A binder that pairs with the exposed edge of a β-sheet faces a double chemical problem: it must satisfy backbone hydrogen bonds while covering a mixture of greasy and charged side chains. Here that edge belonged to an NTF2 fold immunity protein from Mucilaginibacter.

Target sequence: MKYLTFAFLILLPLFGHSQKRTLLGPKVAMDELKEALTNKKDKQVNVDKVISDKQTAIAVAEAILFKIYGKEQIINERPYEVYFVNDYWILNGTLPEKMLGGCFLIVLSAKDGKVVRLTHYK

Starting minibinder, 67 residues: SEVKVTVWFDDDEETFTPEELKEVLEELEKEIKSGGGFASRRLRLRYRRLKSILDMLQEEEREEEEQ

Co-folded model of the target and the binder:
């Protein structure tokens, strides 16, 4: 079936429609921050680790590293070495043997996702 | 509970006990020495990281034995 230009105009209102969302607002956000900083266990999900596997560790690491060091830089340091020991994730980039330069290092707590160390060697 | 480290690279996965890690470090040290002054900086960095991990694992074993 062929569509005319007028048929396209009929569809425009549906394309631009967005549903309303309930927004809690900045006052609620500040109250939640205060509560989180003063009452660490209340309203906390009951899991052993928030970063429980290699794929999650890589995803968290890349989200941080791409913004700080640049996406192309970090992707060029693939494949990464990934270590898991004593509830810590340790990730570093790699380079071909003959290439000069250094790579990133990031250490994440598996339990709560804290960035324990973040650097890029030269 | 047994103290271990798991390492992933590309599609490979390996898990080491402290004793197995000692063996890896010995082989890496030989590779570094055989390269003389031209051993790659990356090999030396890898050695230092694995050595730091081993030292941490051995310290935890010592602390557990003193309980």
């Amino acid at each position: 079936m062929k569509y005319l230009t007028f048929a396209f105009l009929i569809l425009l209102p549906l394309f631009g429609h967005s549903q309303k969302r309930t927004l809690l607002g900045p006052k609620v956000a500040m109250d939640e921050l205060k509560e989180a900083l003063t009452n660490k266990k209340d309203k906390q999900v009951n899991v052993d680790k928030v970063i429980s596997d290699k794929q999650t560790a890589i995803a968290v690491a890349e989200a941080i590293l791409f913004k700080i060091y640049g996406k192309e830089q970090i992707i060029n340091e693939r494949p990464y070495e990934v270590y898991f020991v004593n509830d810590y994730w340790i990730l570093n980039g790699t380079l071909p043997e003959k290439m000069l330069g250094g790579c990133f290092l990031i250490v994440l707590s598996a339990k709560d996702g804290k960035v324990v160390r973040l650097t890029h060697y030269k | 509970s047994e103290v271990k480290v798991t390492v992933w690279f590309d599609d490979d996965e390996e898990t080491f006990t402290p004793e197995e890690l000692k063996e890896v470090l010995e082989e890496l040290e030989k590779e570094i020495k055989s390269g003389g002054g031209f051993a790659s900086r990356r090999l030396r960095l890898r050695y230092r990281r694995l050595k730091s991990i081993l030292d941490m694992l051995q310290e935890e074993e010592r602390e557990e034995e003193e309980q």

Nothing was measured experimentally; all structures and binding effects were computational predictions.

At the start, the binder's first strand paired through T6 and W8 with the backbone of target F84 and V82. Its second helix lay across target E81, Y83 and V85 and reached the loop around target M99. Every change was made in the binder, on the running best.

## Variant 1

The first changes were F9->I + L45->M. F9 had rested against target P79, Y80, E81 and T94, while L45, in the second helix, had no stable partner. The result was a large predicted loss. No reliable bound arrangement emerged, so contacts could not explain it or separate the two changes.

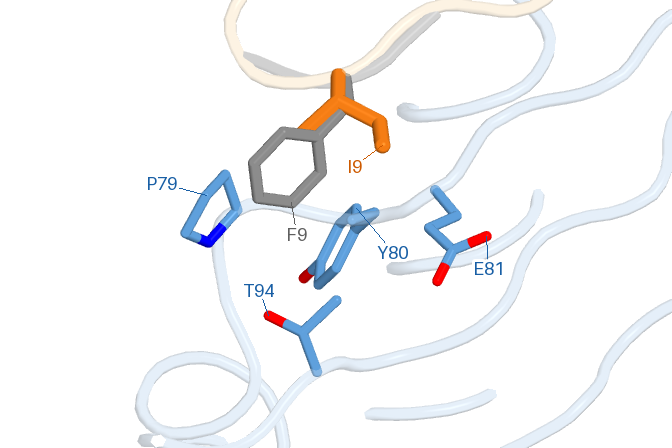
F9->I is shown with the old side chain in gray, the new one in orange, and target P79, Y80, E81 and T94 in blue. Here and below, any dashes link polar atoms that lie close in one sampled model; some don't hold up in repeat predictions, and the text doesn't count them.

## Variant 2

F9->V + R46->N replaced the same ring along with a helix arginine that formed a salt bridge to target E81. The modelled interface deteriorated sharply, leaving the binder's placement uncertain. Giving up ring packing and charge pairing together may have been too costly.

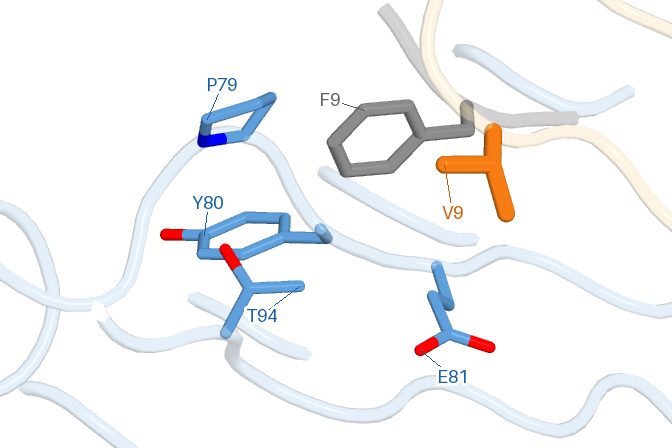
F9->V is shown beside target P79, Y80, E81 and T94.

## Variant 3

In K4->V + R42->Q, the strand lysine had only grazed target F84 and V85. The helix arginine had leaned on target L95 and hydrogen-bonded to the backbone of M99 and G101. The pair was computed to be favorable and became the running best.

Q42 lay against target E81 and hydrogen-bonded to it, while V4 stayed peripheral. Binder R41 picked up the target M99 backbone and I53 reached target V85, although V5 left target Y83. The reorganized polar contacts plausibly helped, but neither change was tested alone.

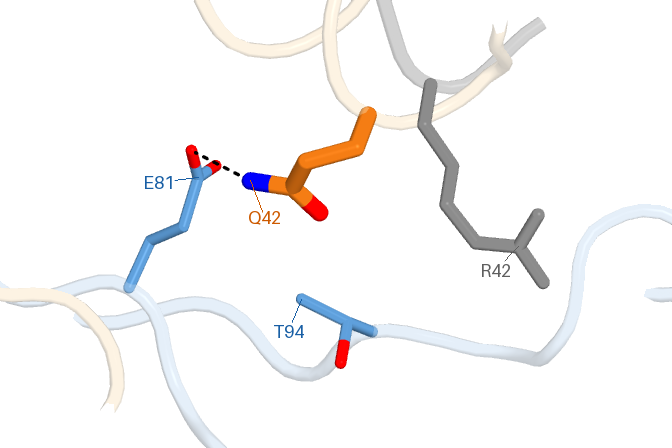
R42->Q is shown near target E81 and T94, with the old binder overlaid on the new pose.

## Variant 4

S40->N + R49->L altered a loop serine touching target E97 and a helix arginine that covered target Y83 and I90 and hydrogen-bonded to N92. A predicted loss followed. L49 retained Y83 and I90 but not N92, and N40 had no lasting contact; either missing interaction could have mattered.

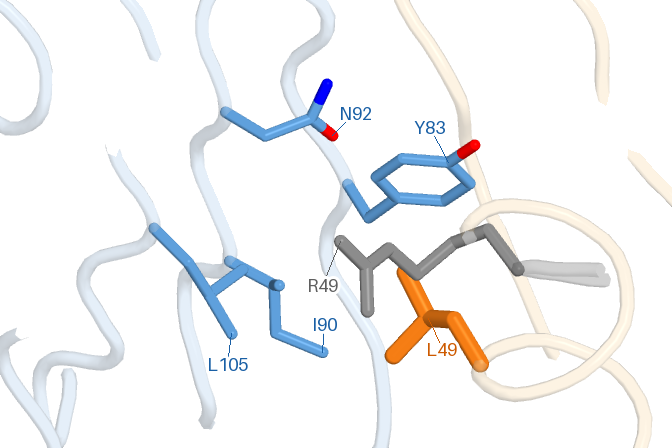
R49->L is shown among target Y83, I90, N92 and L105.

## Variant 5

V4->T + R41->P changed a valine skimming target F84, V85 and N86, and the arginine bonded to the target M99 backbone. The modelled interface deteriorated. T4 remained marginal, P41 had no stable partner, and binder I53 lost target V85. Proline cannot donate a hydrogen bond, which probably contributed.

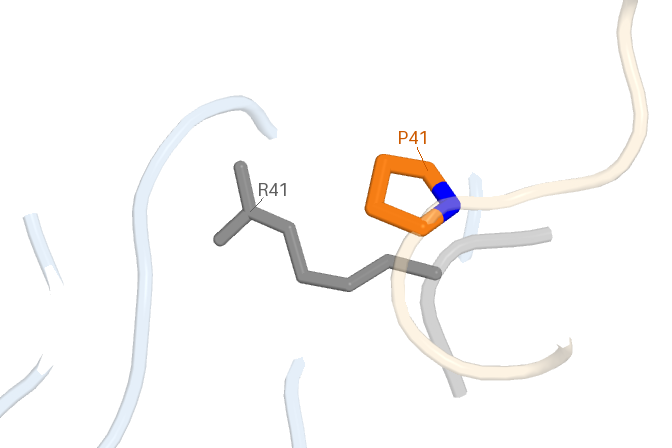
R41->P is shown with the old binder overlaid on the new pose and no target residue near enough to draw.

## Variant 6

V4->N + S40->D revisited the peripheral valine and the serine beside target E97. This combination was computed to be unfavorable. N4 made only glancing contact, D40 put a negative charge near E97, and binder R41 lost its bond to target M99. Repulsion between the carboxylates may have disturbed the fit at this loop.

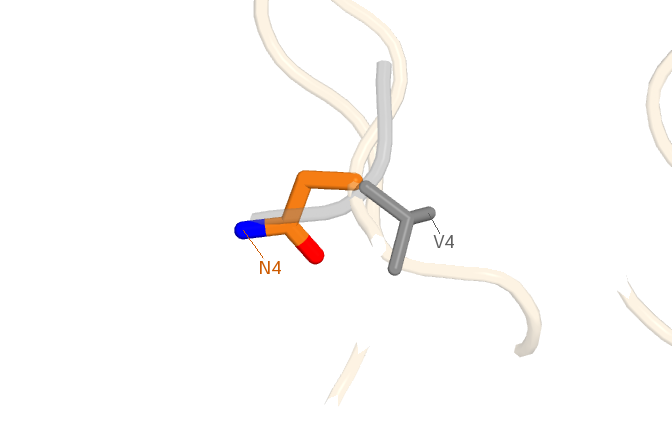
V4->N is shown with no target residue close enough to draw.

## Variant 7

F9->I alone replaced the ring lying on target P79, Y80, E81 and T94. The prediction was essentially unchanged, and the running best kept F9. I9 retained only E81, and binder D10 lost target P79, so the ring's broader coverage appeared dispensable in this background.

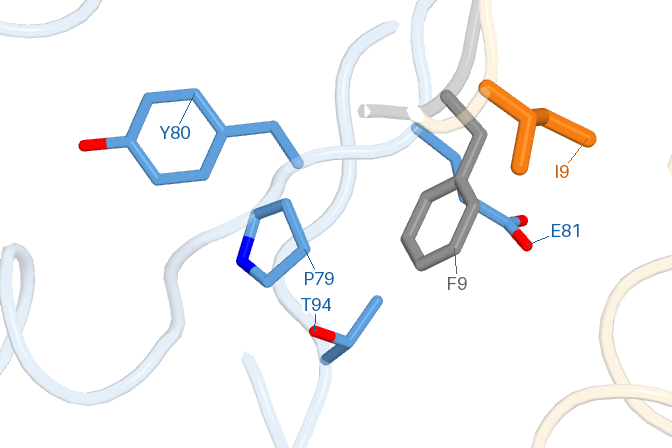
F9->I is shown against target P79, Y80, E81 and T94.

## Variant 8

V5->A + I53->L changed a strand residue and a helix residue that converged on target V85, with I53 also touching target Y83. The predicted loss was large, and no dependable complex was obtained. Shortening one side chain while reshaping the other may have loosened their shared hydrophobic patch.

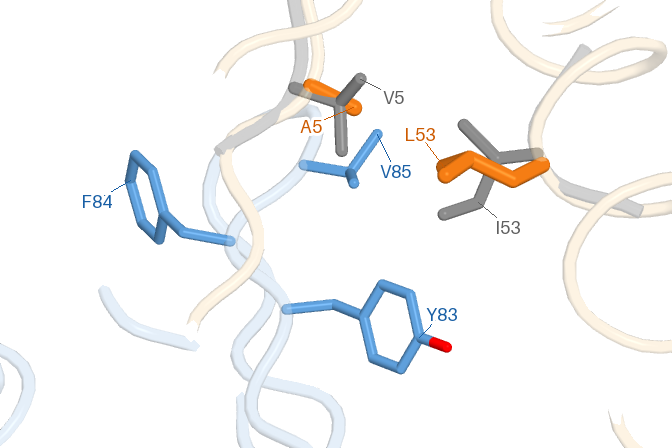
V5->A + I53->L is shown with target Y83, F84 and V85.

## Variant 9

Q42->A + L45->D involved two neighbors of target E81: the glutamine had hydrogen-bonded to it, and the leucine had brushed it. The pair was computed to be strongly unfavorable, and the binder could not be placed with confidence. Removing a hydrogen-bond donor while adding an acid near a glutamate was a plausible cause.

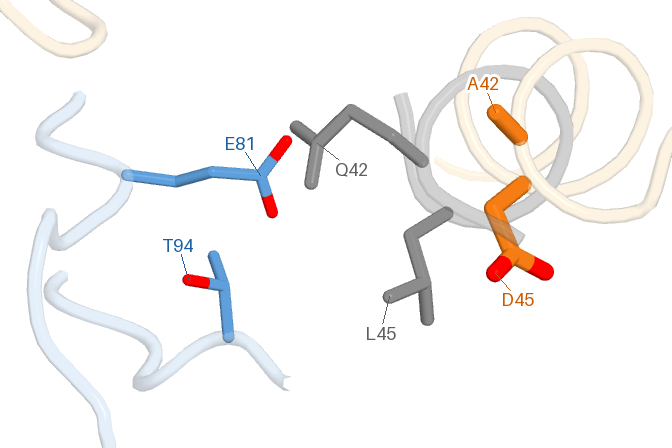
Q42->A + L45->D is shown near target E81 and T94.

## Variant 10

With R41->F + L45->N, the contacts at stake were a hydrogen bond to the target M99 backbone and a light touch on target E81. The outcome was a predicted loss. F41 merely grazed target G101, and N45 found no regular partner. Like proline, phenylalanine offers backbone carbonyls no side-chain donor, a likely drawback here.

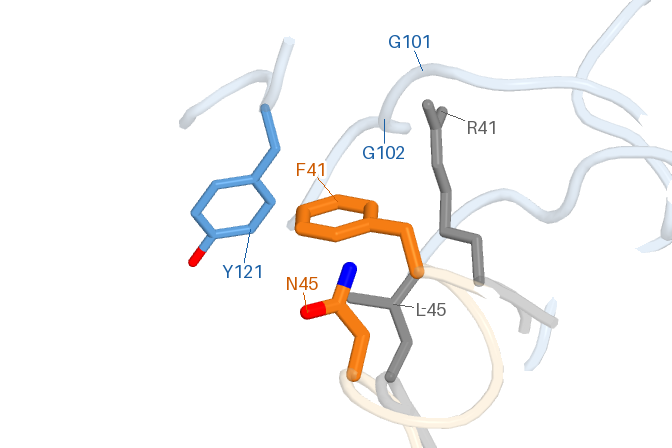
R41->F + L45->N is shown with target G101, G102 and Y121, the old binder overlaid on the new pose.

## Variant 11

D10->A + R49->H replaced a loop aspartate against target P79 and the arginine spanning target Y83, I90 and N92. The modelled interface deteriorated severely, with no trustworthy arrangement left to inspect. Histidine may have fitted that patch poorly, though its effect could not be separated from the alanine's.

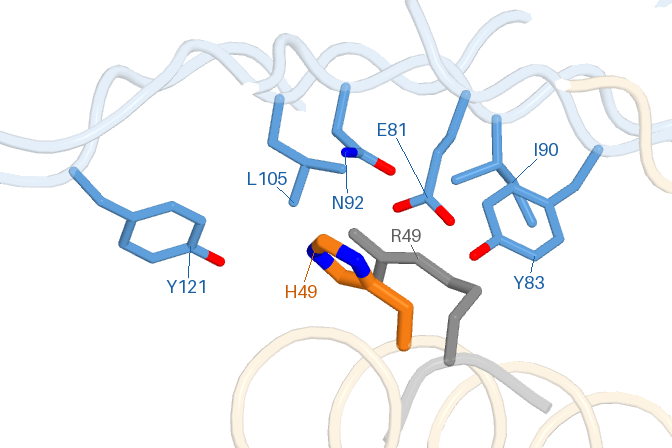
R49->H is shown amid target residues including Y83, I90 and N92.

## Variant 12

Both changes in V5->Q + F9->L lay on the pairing strand, where V5 met target V85 and F9 met target P79, Y80, E81 and T94. A large predicted loss resulted. The bound geometry was uncertain, but a polar amide could have been ill suited to the greasy V85 surface.

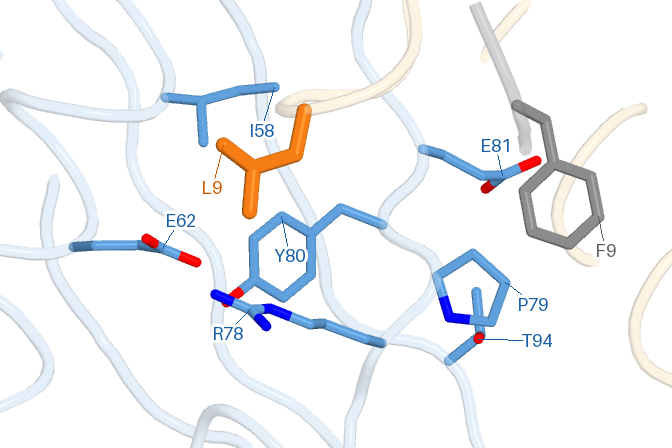
F9->L is shown with the variant overlaid on the earlier pose, near target residues including P79, Y80, E81 and T94.

## Variant 13

A39->G + L45->M changed a loop alanine without a stable target contact and the leucine skimming target E81. The modelled interface improved, and both changes were carried forward. G39 lightly touched target E97, as M45 did target N92. Added flexibility may have eased the fit, but such faint contacts explained little.

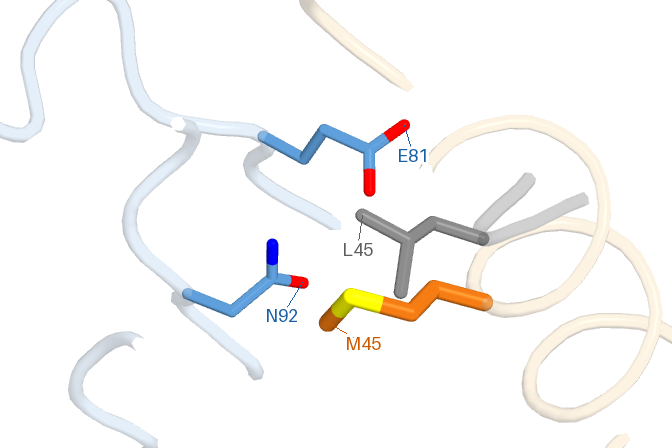
L45->M is shown beside target E81 and N92.

## Variant 14

R49->I alone replaced the arginine that lay over target Y83 and I90 and hydrogen-bonded to N92. It gave a predicted gain and entered the running best.

I49 nestled against the same residues without the hydrogen bond, while binder M45 gained packing with target Y121 and Q42 with target E81. A compact, β-branched hydrophobe apparently suited this patch. Leucine in variant 4 had missed N92, suggesting that shape mattered, although S40->N clouded that comparison.

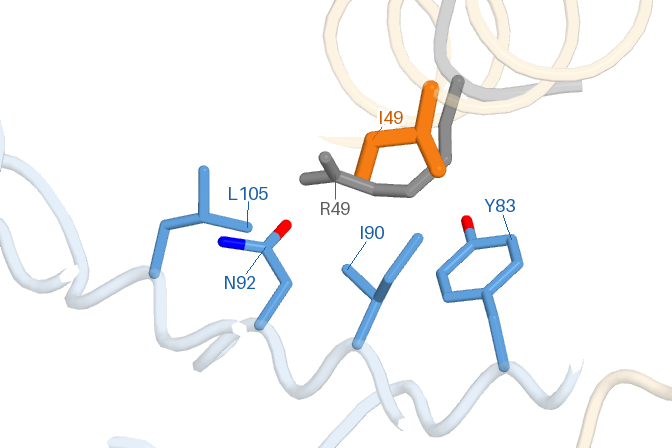
R49->I is shown among target Y83, I90, N92 and L105.

## Variant 15

F9->Q + M56->R exchanged the ring on target P79, Y80, E81 and T94 and a helix methionine against target V85 and N86. The variant was computed to be highly unfavorable and yielded no convincing complex. Polar groups are costly to strip of water, which may have hurt at either site.

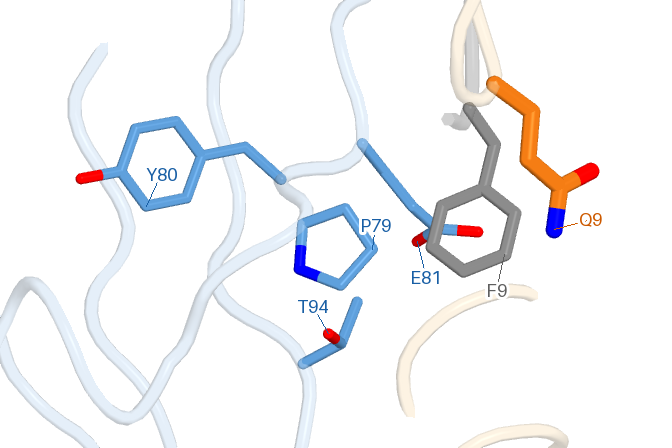
F9->Q is shown with target P79, Y80, E81 and T94.

## Variant 16

F9->I was tried on the updated running best, where the ring still covered target P79, Y80, E81 and T94. The prediction stayed about level, so F9 remained.

I9 again kept only E81, and binder D10 lost target P79. In possible compensation, binder Q42 hydrogen-bonded to target N92, and binder I53 and L57 met target Y83 and V85, respectively. This design contained both changes from variant 1, so that earlier loss evidently depended on the surrounding sequence.

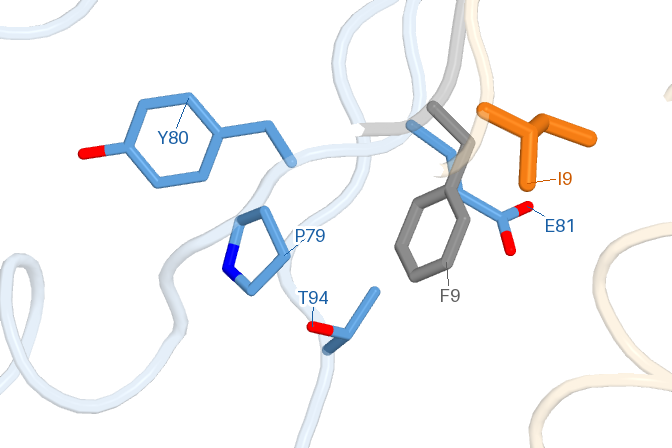
F9->I is shown next to target P79, Y80, E81 and T94.

## Variant 17

P18->I + G35->K changed two residues of the first helix, neither in sustained contact with the target. There was a predicted gain, and the pair was retained. Neither new residue engaged the target, so contacts did not explain it. Replacing proline and glycine, both generally poor helix formers, may have steadied the binder's fold.

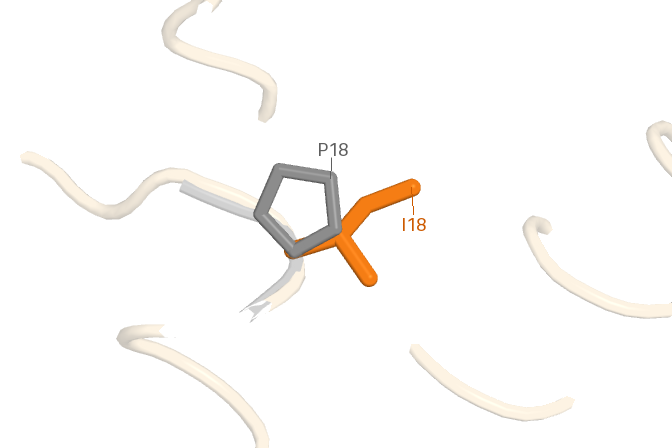
P18->I is shown with no target residue within drawing range.

## Variant 18

Before R41->K + Q42->I, the arginine hydrogen-bonded to the backbone of target P96, M99 and G101, while the glutamine bonded to target E81 and touched T94. The modelled interface deteriorated greatly.

K41 held only G101, I42 had no stable partner, and binder I49 and I53 lost target N92 and I90, respectively. Lysine lacks arginine's broad array of donors and isoleucine's side chain has none, so both could have eroded the polar network.

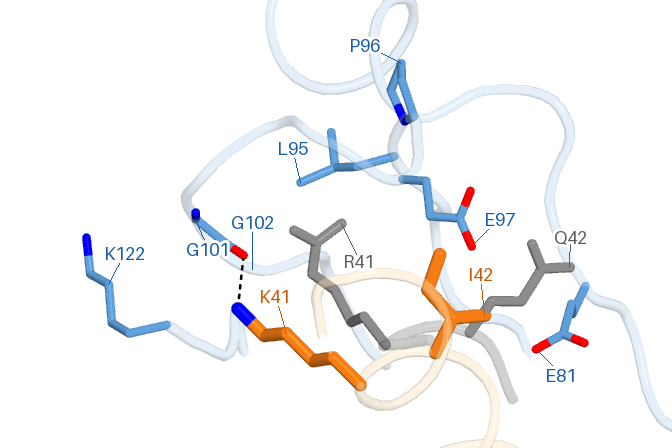
R41->K + Q42->I is shown near target residues including E81, P96, E97 and G101.

## Variant 19

T17->N + E26->A altered a loop residue and a first-helix residue, both without steady target partners. The computed effect was roughly neutral, and neither was kept. The new side chains also stayed off the interface, and a new contact between binder R41 and target L95 brought no evident advantage.

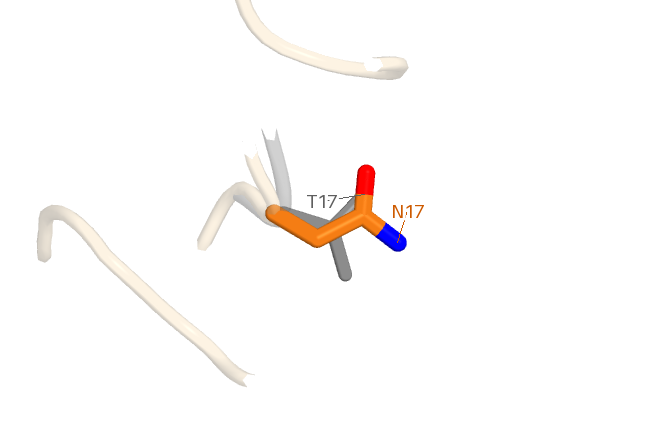
T17->N is shown with no target residue near enough to include.

## The resulting design

The overall best was variant 17, carrying K4->V + P18->I + G35->K + A39->G + R42->Q + L45->M + R49->I. It represented a large predicted gain over the start, with a confidently modelled interface.

Final sequence: SEVVVTVWFDDDEETFTIEELKEVLEELEKEIKSKGGFGSRQLRMRYRILKSILDMLQEEEREEEEQ

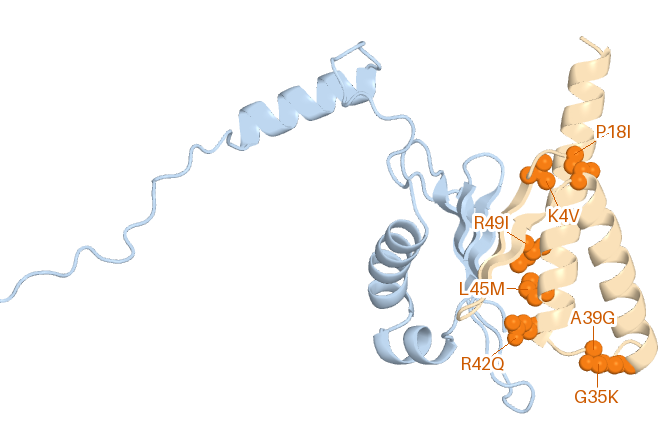
The whole final complex is shown with the target in pale blue, the binder in pale orange, and side chains that differ from the start as orange spheres.

## What the target asked of a binder

The predictions favored designs that kept binder T6 and W8 paired with the backbone of target F84 and V82, with the tryptophan ring also against target K54 and W89; neither position was varied. Beside this strand, hydrophobic binder residues V5, V7, I49, L50, I53 and M56 covered target Y83, V85 and I90, and M45 reached target Y121. Isoleucine at binder position 49 was the only gain traced to a single change. Position 9 accepted phenylalanine or, in later backgrounds, isoleucine.

On the polar side, the favored binder offered hydrogen-bond donors: R41 to the target loop backbone, and Q42 and positively charged R46 to target E81. Small, neutral S40 sat beside target E97. The predictions argued against placing acids near those glutamates, removing the donors, or putting smaller or polar side chains over target V85, although each of these cautions rested on paired changes.